The exposed edge of a β-strand poses a particular chemical problem: its backbone offers hydrogen bonds that water also satisfies, so a binder must pair with it while accommodating the greasy and charged side chains nearby. Here that edge belongs to the transcription elongation factor NusA from Thermoprotei, and the binder is a 66-residue miniprotein. All structures and binding effects are model predictions, and experiments might show otherwise.

Target sequence, possibly a single domain: MKIPLDYICVKSGILCPRCQKLVDSGVVSNLDVEIMRLLLDIEENDPQFKFLKESTYIRAVQYGRMLVVILDIPNAVSQHLLARLGRVLADRLGGIKVRIVKNSRDLKSMVSQIVAPARIMGINTVWLPDGTVQHVIRMSRYDARLLPASMRDIEMLLSQLFKYHFRIRLV

Starting binder: GIKAVIVRNDDGNTVEITSDGIYMIHNADDEVDEAFLRQAARAARRYAPELGISDLTLRRFLEALQ

Modelled complex:
Amino acid sequence: MKIPLDYICVKSGILCPRCQKLVDSGVVSNLDVEIMRLLLDIEENDPQFKFLKESTYIRAVQYGRMLVVILDIPNAVSQHLLARLGRVLADRLGGIKVRIVKNSRDLKSMVSQIVAPARIMGINTVWLPDGTVQHVIRMSRYDARLLPASMRDIEMLLSQLFKYHFRIRLV
Amino acid sequence: GIKAVIVRNDDGNTVEITSDGIYMIHNADDEVDEAFLRQAARAARRYAPELGISDLTLRRFLEALQ
Repeated sequence: MKIPLDYICVKSGILCPRCQKLVDSGVVSNLDVEIMRLLLDIEENDPQFKFLKESTYIRAVQYGRMLVVILDIPNAVSQHLLARLGRVLADRLGGIKVRIVKNSRDLKSMVSQIVAPARIMGINTVWLPDGTVQHVIRMSRYDARLLPASMRDIEMLLSQLFKYHFRIRLV
Repeated sequence: GIKAVIVRNDDGNTVEITSDGIYMIHNADDEVDEAFLRQAARAARRYAPELGISDLTLRRFLEALQ
């Protein structure tokens, strides 16, 4: 797996000056260091996740008991395999909920992976004169019951993960 | 003067470009329609002076389409 820090720094937990500067500046979080270390260990010791060898680590965000990990995955990988990786990582982290997300420029695709098996109907976006950008995710009441966390936790997680304000509207 | 410019595709995805804001409706089951996005970007650039769209709004909208 390609990572934004030196492998030795991540594996040892002892950061060189360059890696420490990236963490101190907020380019890489302390959570990212821990998640990268766990994923590298899984890659090394579990052949079913060999797709990680060609993947790139992007970032992780945790809000409440839900963790999202974004990977740039050049190979075709099924959602079932990503869900399995998420369960393995969740077990290592003491049973929090984990979503392994295949990076995409399509915001709908990213959100859909995070909220699965809940489905979204669409996203309404507004760009206001004051520079505010707001995304309203449209979802049925049925699919809202399938969310992996509370609506508020999902909104906060998405807002931290992306630089936008998110609201879920039940239709 | 023009008060708004509206760009739609066949799937009902819509961008409304006004001095009060740019409003986009995007349905989840649609693939990314690059032609729609390019048309919306062209319309925003072309009509920005006439519509009085703020430079900040225009910049943020165009960044989101890249």

Residues numbered above 100 belong to the target, and all others to the binder. Initially, the backbones of I22, M24 and H26 in the binder's third strand, and of the loop residue A28, pair with target W127, T125, I123 and M121, respectively. The binder's second helix lies against W127 and G131. Each step is compared with the parent sequence, the best design up to that point.

## Step 1: E34R

E34R is predicted to weaken binding. In the binder's first helix, E34 forms a salt bridge with target R105, whereas the variant has no reliable pose. Replacing attraction with repulsion is a likely cause, and E34 stays.

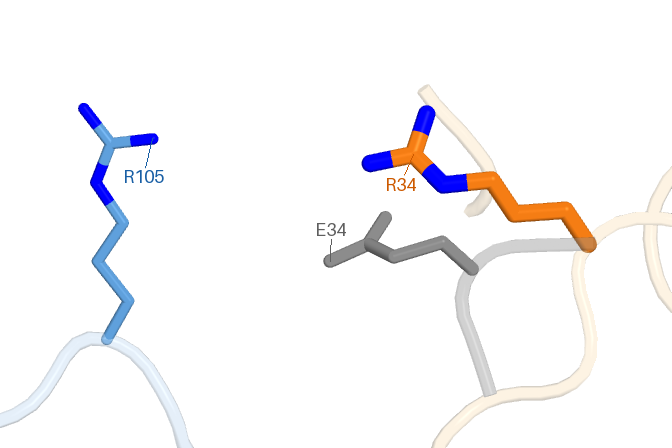
E34R beside target R105, with the old side chain gray, the new one orange and target residues blue, as in all close-ups. Each close-up shows one of several predicted models, with close polar atoms joined by dashes; some don't hold up in repeat predictions, and the text doesn't count them.

## Step 2: T57I

T57I is predicted to be neutral. The threonine, in the second helix, touches target W127 and hydrogen-bonds to the L128 backbone. Isoleucine instead rests against L128 and P129, while binder L56 loses contact with G131. Nonpolar gains may offset these losses, and the substitution is not kept.

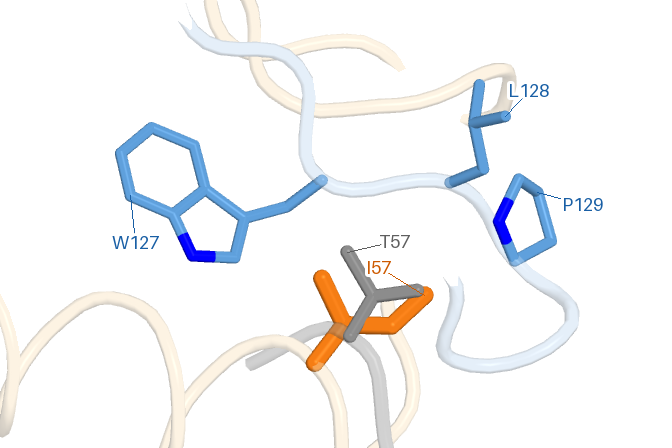
T57I with target W127, L128 and P129.

## Step 3: I25S

I25S is expected to give a stronger binder. On the pairing strand, isoleucine only grazes target I123, N124 and R138. Serine hydrogen-bonds to N124 and R138, and binder T57 gains a bond to the P129 backbone. A small hydroxyl appears to suit these polar neighbors better than a hydrocarbon. This variant becomes the parent sequence.

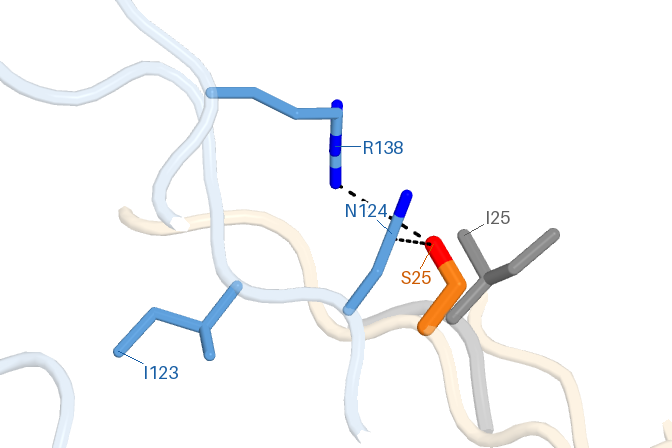
I25S with target I123, N124 and R138.

## Step 4: S25N/F61E

S25N/F61E is predicted to weaken binding greatly, and is dropped. In the parent sequence, S25 bonds to target N124 and R138, and F61 in the second helix lies against W127. The variant cannot be placed with confidence. Asparagine may fit poorly, or glutamate may bring charge into a nonpolar contact; the two effects cannot be separated.

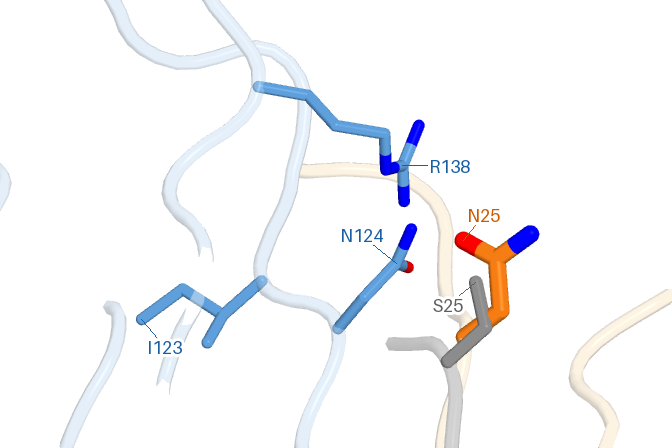
S25N overlaid on the earlier pose, with target I123, N124 and R138.

## Step 5: E31V/R60A

The pair E31V/R60A is predicted to be deleterious. Loop residue E31 has no steady target contact, while R60 in the second helix touches G131 and hydrogen-bonds to its backbone. Alanine cannot supply a side-chain bond, but the variant's pose is uncertain and either change could be responsible. Neither is kept.

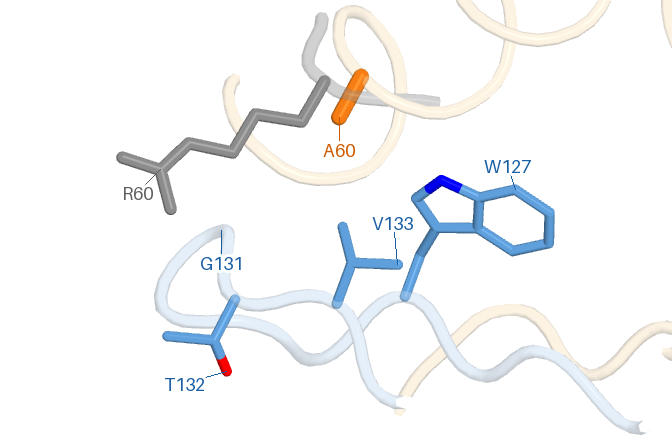
R60A with target W127, G131, T132 and V133.

## Step 6: H26Q/F61L

With H26Q/F61L, a much weaker binder is expected. H26 touches target K108 and uses its backbone to bond with I123 and R138, while F61 meets W127. No dependable pose emerges afterward. Leucine may cover the indole less well, though glutamine could also contribute. The parent sequence stands.

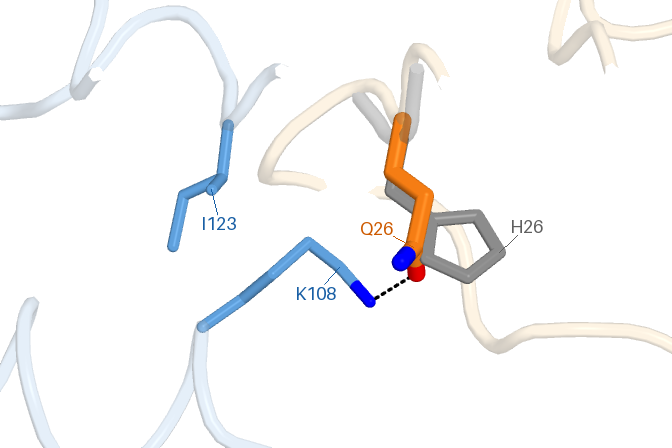
H26Q with target K108 and I123.

## Step 7: L56A/F61L

L56A/F61L is predicted to be strongly deleterious and is discarded. Both substitutions shrink side chains in the second helix, where L56 contacts target G131 and F61 contacts W127. The variant's placement is unresolved. The recurrence of F61L casts suspicion on it, but it is never tested alone.

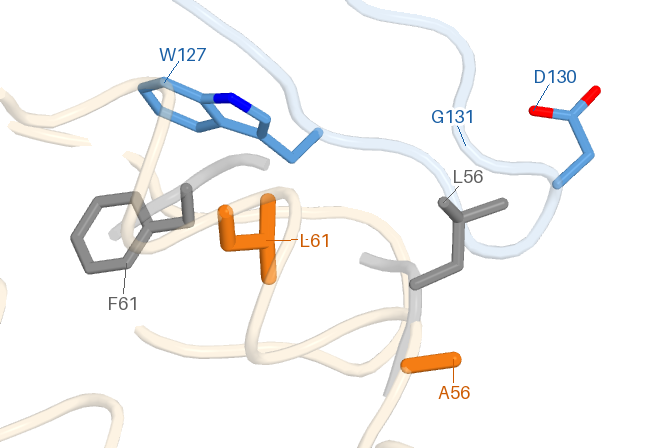
L56A/F61L overlaid on the earlier pose, with target W127, D130 and G131.

## Step 8: Y23E/S54P

Y23E/S54P is predicted to strengthen binding greatly. On the pairing strand, tyrosine touches target V126; glutamate retains that contact, lies against and hydrogen-bonds to N124, and forms a salt bridge with R169. In the loop, proline settles against P129, which serine only brushed. The S25 bond to N124 and the contacts of A28 with the M121 side chain and V32 with D106 are lost. Polar pairing and ring contact may both help, and both substitutions enter the parent sequence.

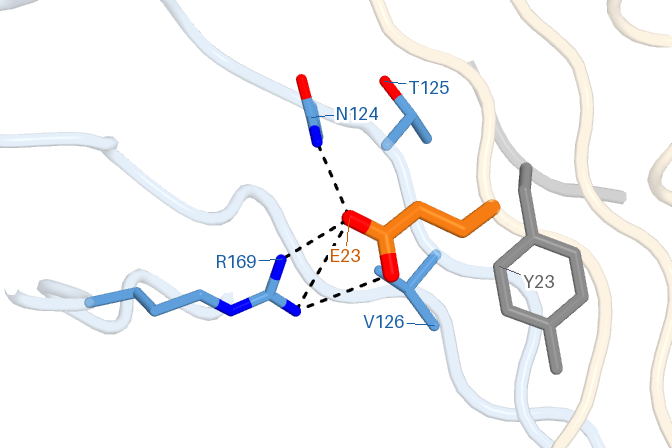
Y23E with target N124, T125, V126 and R169.

## Step 9: G21S/F61M

For G21S/F61M, predicted binding is essentially unchanged. Serine, like glycine, makes only marginal contact from the loop before the pairing strand. Methionine preserves the contact with target W127, while T57 gains contact with L128 and R60 with G131. Flexible methionine may adapt to the indole where branched leucine may not. The pair is not adopted.

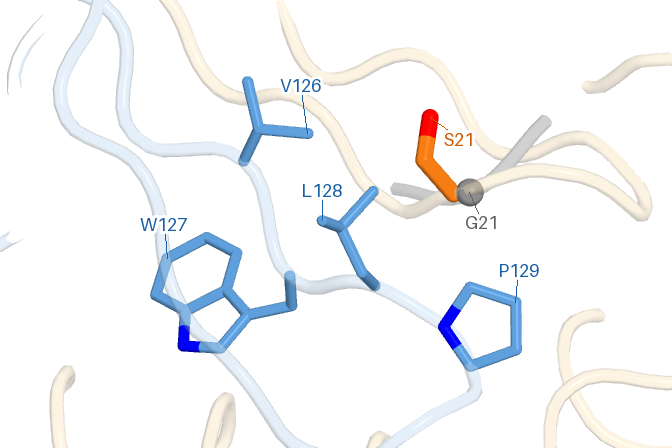
G21S with target V126, W127, L128 and P129.

## Step 10: P54R/R60Y

P54R/R60Y is expected to make a far weaker binder. Arginine at 54 gives up the close fit to target P129, merely skimming it and D130. Tyrosine at 60 loses the hydrogen bond to G131 and scarcely reaches that residue or W127. Both changes loosen contact with the same target turn, and neither is retained.

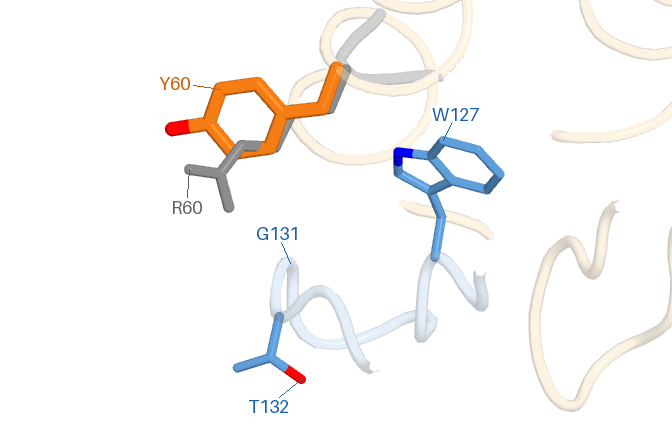
R60Y with target W127, G131 and T132.

## Step 11: G21I/D29Y

Binding is predicted to weaken with G21I/D29Y. Isoleucine adds contacts with target V126 and L128, while loop position 29 trades a glancing contact with K108 for one with R119. The S25–N124 bond and the H26–K108 and A28–M121 contacts return, but E23 loses its R169 salt bridge and its close fit to N124. These mixed changes do not clearly explain the result, and the pair is dropped.

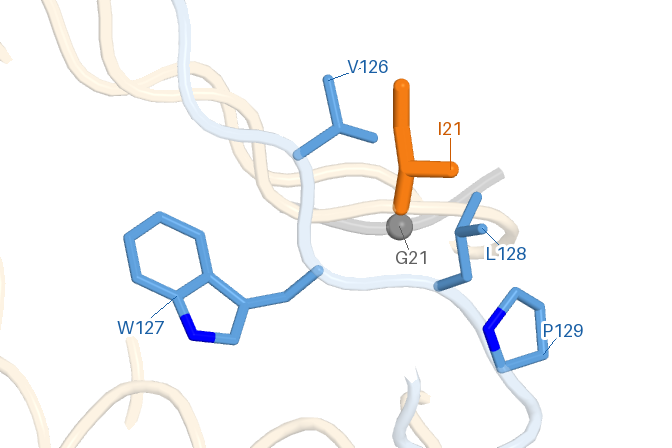
G21I with target V126, W127, L128 and P129, the old binder overlaid on the new pose.

## Step 12: G21V/H26E

G21V/H26E is predicted to be beneficial. Valine reaches target V126 and L128, which glycine does not. Histidine has only faint contacts in this parent sequence, whereas glutamate forms a salt bridge with K108 and pairs with the I123 backbone, despite approaching the like-charged D106. The S25–N124, A28–M121 and V32–D106 interactions return.

E23 loses the same interactions as in step 11, and valine touches the same residues as isoleucine did. The K108 salt bridge is therefore a plausible, though not isolated, source of the gain. Both substitutions are carried forward.

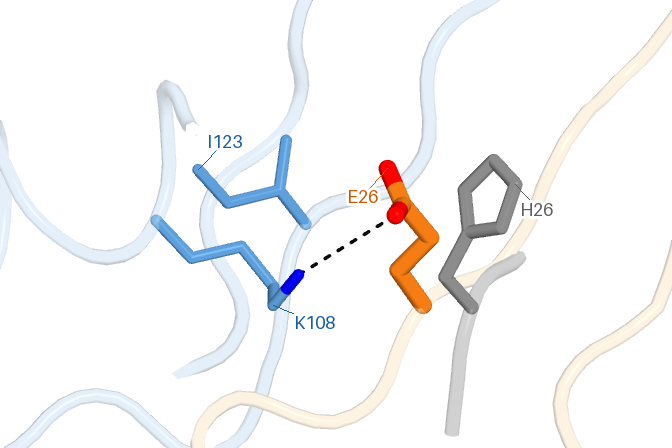
H26E with target K108 and I123.

## Step 13: R60Y

R60Y alone is predicted to have little effect on binding. Tyrosine still lies against target G131 without the hydrogen bond, and E26 no longer sits close to D106. That bond thus seems dispensable here, which points toward P54R in step 10, although the parent sequence differed. R60 stays.

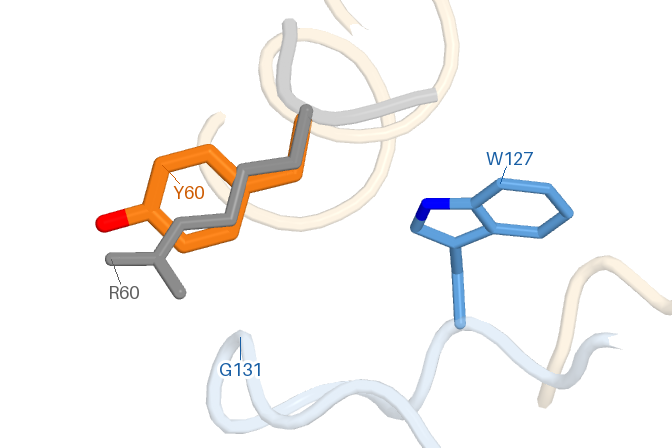
R60Y with target W127 and G131.

## Step 14: M24F

M24F is predicted to weaken binding and is not kept. Both strand residues pair with the target T125 backbone and touch W127, and only the distant V32–D106 contact disappears. The contacts explain little; a rigid ring may fit less comfortably than methionine.

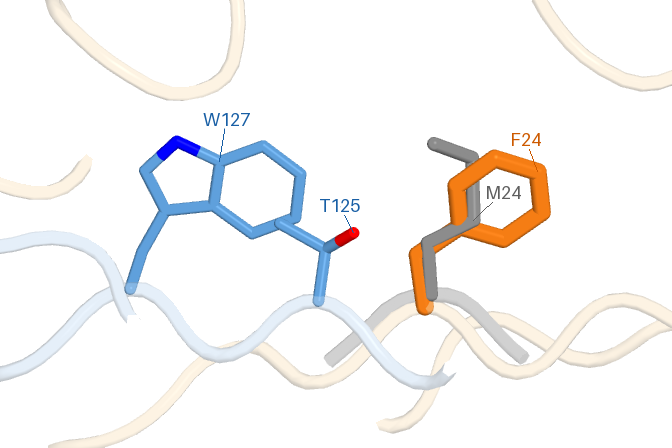
M24F with target T125 and W127.

## Step 15: E23P/E26S

A much weaker binder is expected from E23P/E26S. The parent glutamates engage target N124, V126 and K108, whereas the variant lacks a credible pose. Proline may distort the pairing strand, and serine cannot form the K108 salt bridge. Both glutamates are retained.

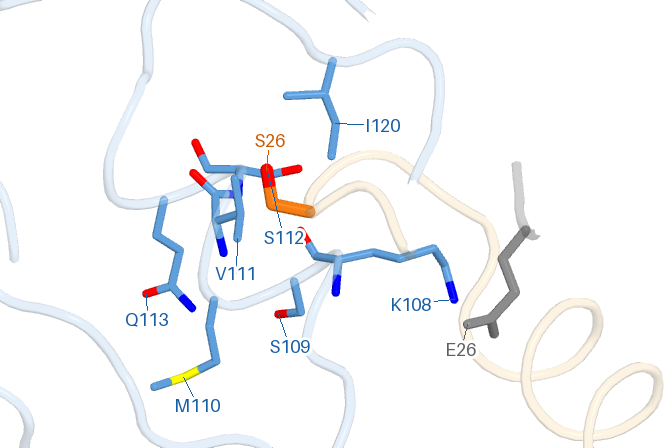
E26S overlaid on the earlier pose, with target K108, S112 and I120 among the residues drawn.

## Step 16: D20N/A28Q

D20N/A28Q is predicted to be deleterious. Loop position 20 remains peripheral, near target P129. Glutamine at 28 keeps the I120 contact and the M121 backbone bond and adds a hydrogen bond to S112, but loses alanine's nonpolar contact with M121. A small residue may fit better here, though the lost charge at 20 could also matter. The pair is set aside.

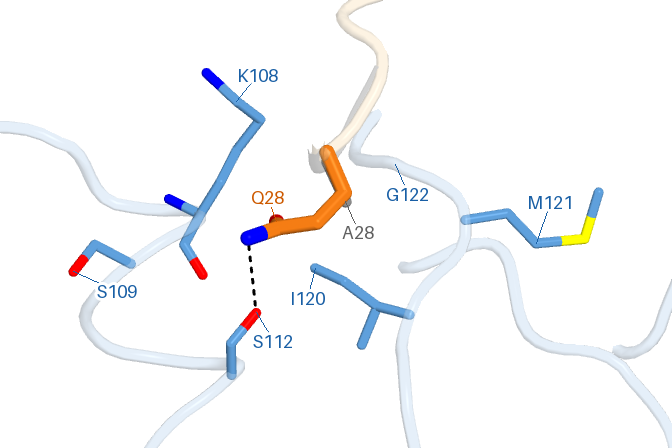
A28Q with target K108, S112, I120 and M121.

## Step 17: I22L/E26W

I22L/E26W is predicted to weaken binding severely. Leucine keeps isoleucine's backbone bond and contact with target W127. Tryptophan still touches K108 and pairs with I123, but forms no salt bridge. The lost charge may matter, as may leucine's lower preference for strands. The parent sequence is unchanged.

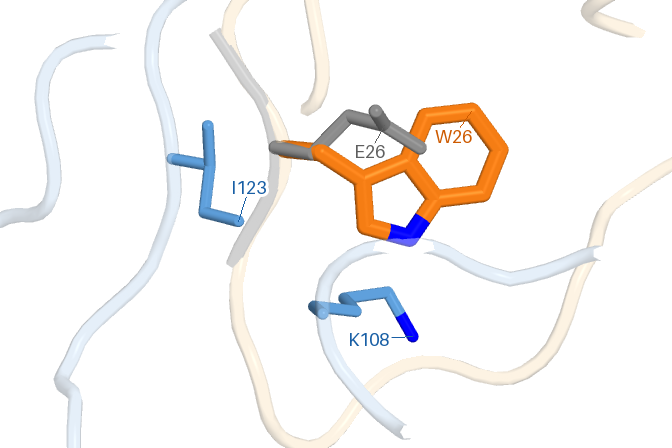
E26W with target K108 and I123.

## Step 18: E26S/R60A

E26S/R60A is expected to be a weaker binder and is not adopted. Serine retains the I123 pairing and gains a backbone bond to target R138, but loses K108. Alanine still touches G131, exchanging the bond to it for a backbone bond to W127, while L56 shifts from G131 to D130. Given step 13, the lost salt bridge or the reduced bulk at 60 is the likelier cause.

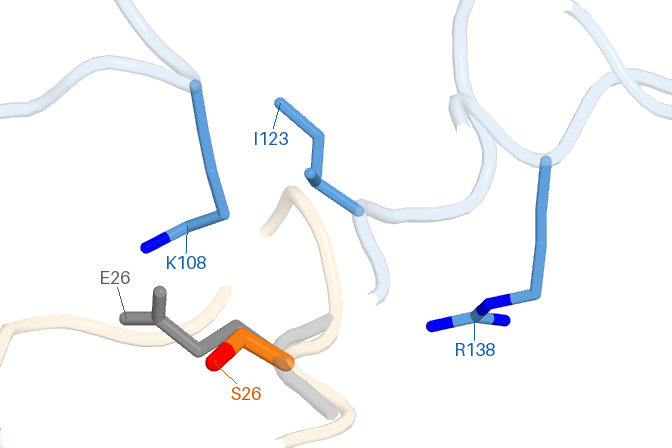
E26S with target K108, I123 and R138.

## Step 19: I22A/A28Q

I22A/A28Q is predicted to be highly deleterious and is discarded. In the parent sequence, I22 meets target W127 and A28 meets I120 and M121; the variant has no well-defined pose. A28Q retained a pose in step 16, suggesting that stripping the side chain at 22 adds substantial damage.

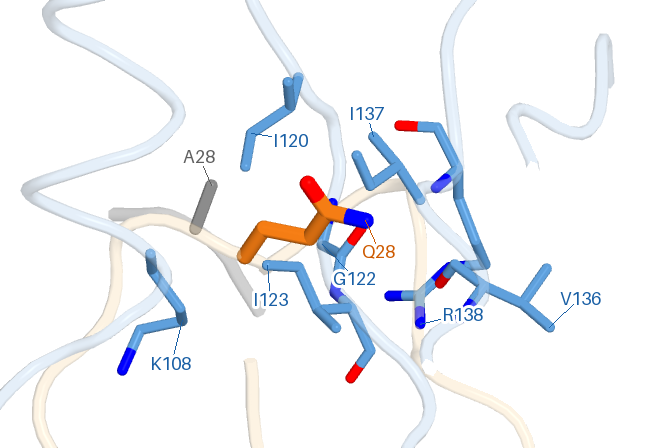
A28Q overlaid on the earlier pose, with target K108, I120, I123 and R138.

## What the target wants

The best design is that of step 12, carrying G21V/Y23E/I25S/H26E/S54P. Its interface is modelled with confidence, and it is predicted to bind far more strongly than the starting binder.

Final binder: GIKAVIVRNDDGNTVEITSDVIEMSENADDEVDEAFLRQAARAARRYAPELGIPDLTLRRFLEALQ

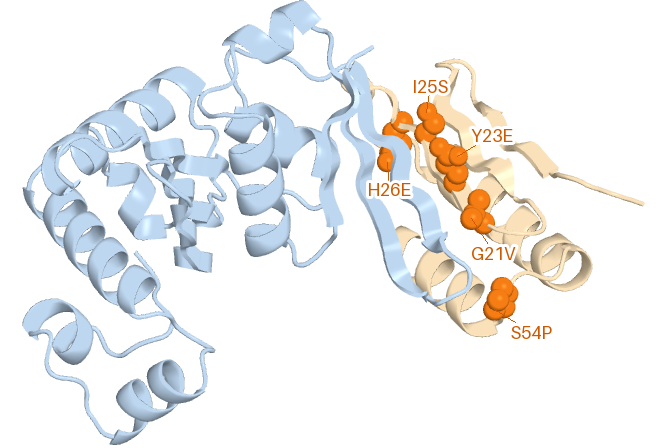
The whole final complex, with the target pale blue, the binder pale orange and side chains that differ from the start shown as orange spheres.

The predictions favor an intact strand, with binder positions 22, 24, 26 and 28 pairing along the target backbone from W127 to M121. Target W127 is enclosed by I22, M24, T57, F61 and A64, and appears to want closely fitted, mostly nonpolar partners. Isoleucine at 57 is tolerated, as is methionine at 61 alongside G21S.

Beside the strand, the predictions favor polar complementarity: serine at 25 for target N124 and R138, glutamate at 23 for N124, and glutamate at 26 for K108. Glutamate at 34 is preferred to arginine. Valine at 21, proline at 54 and alanine at 28 provide compact nonpolar contacts, and position 60 accepts arginine or tyrosine against G131. The support for positions 21, 23, 26, 28 and 54 comes only from paired substitutions.

The predictions argue directly against positive charge at 34 and phenylalanine at 24. With less certainty, they discourage proline within the pairing strand, truncation at 22, loss of the acid at 26, and leucine or glutamate at 61.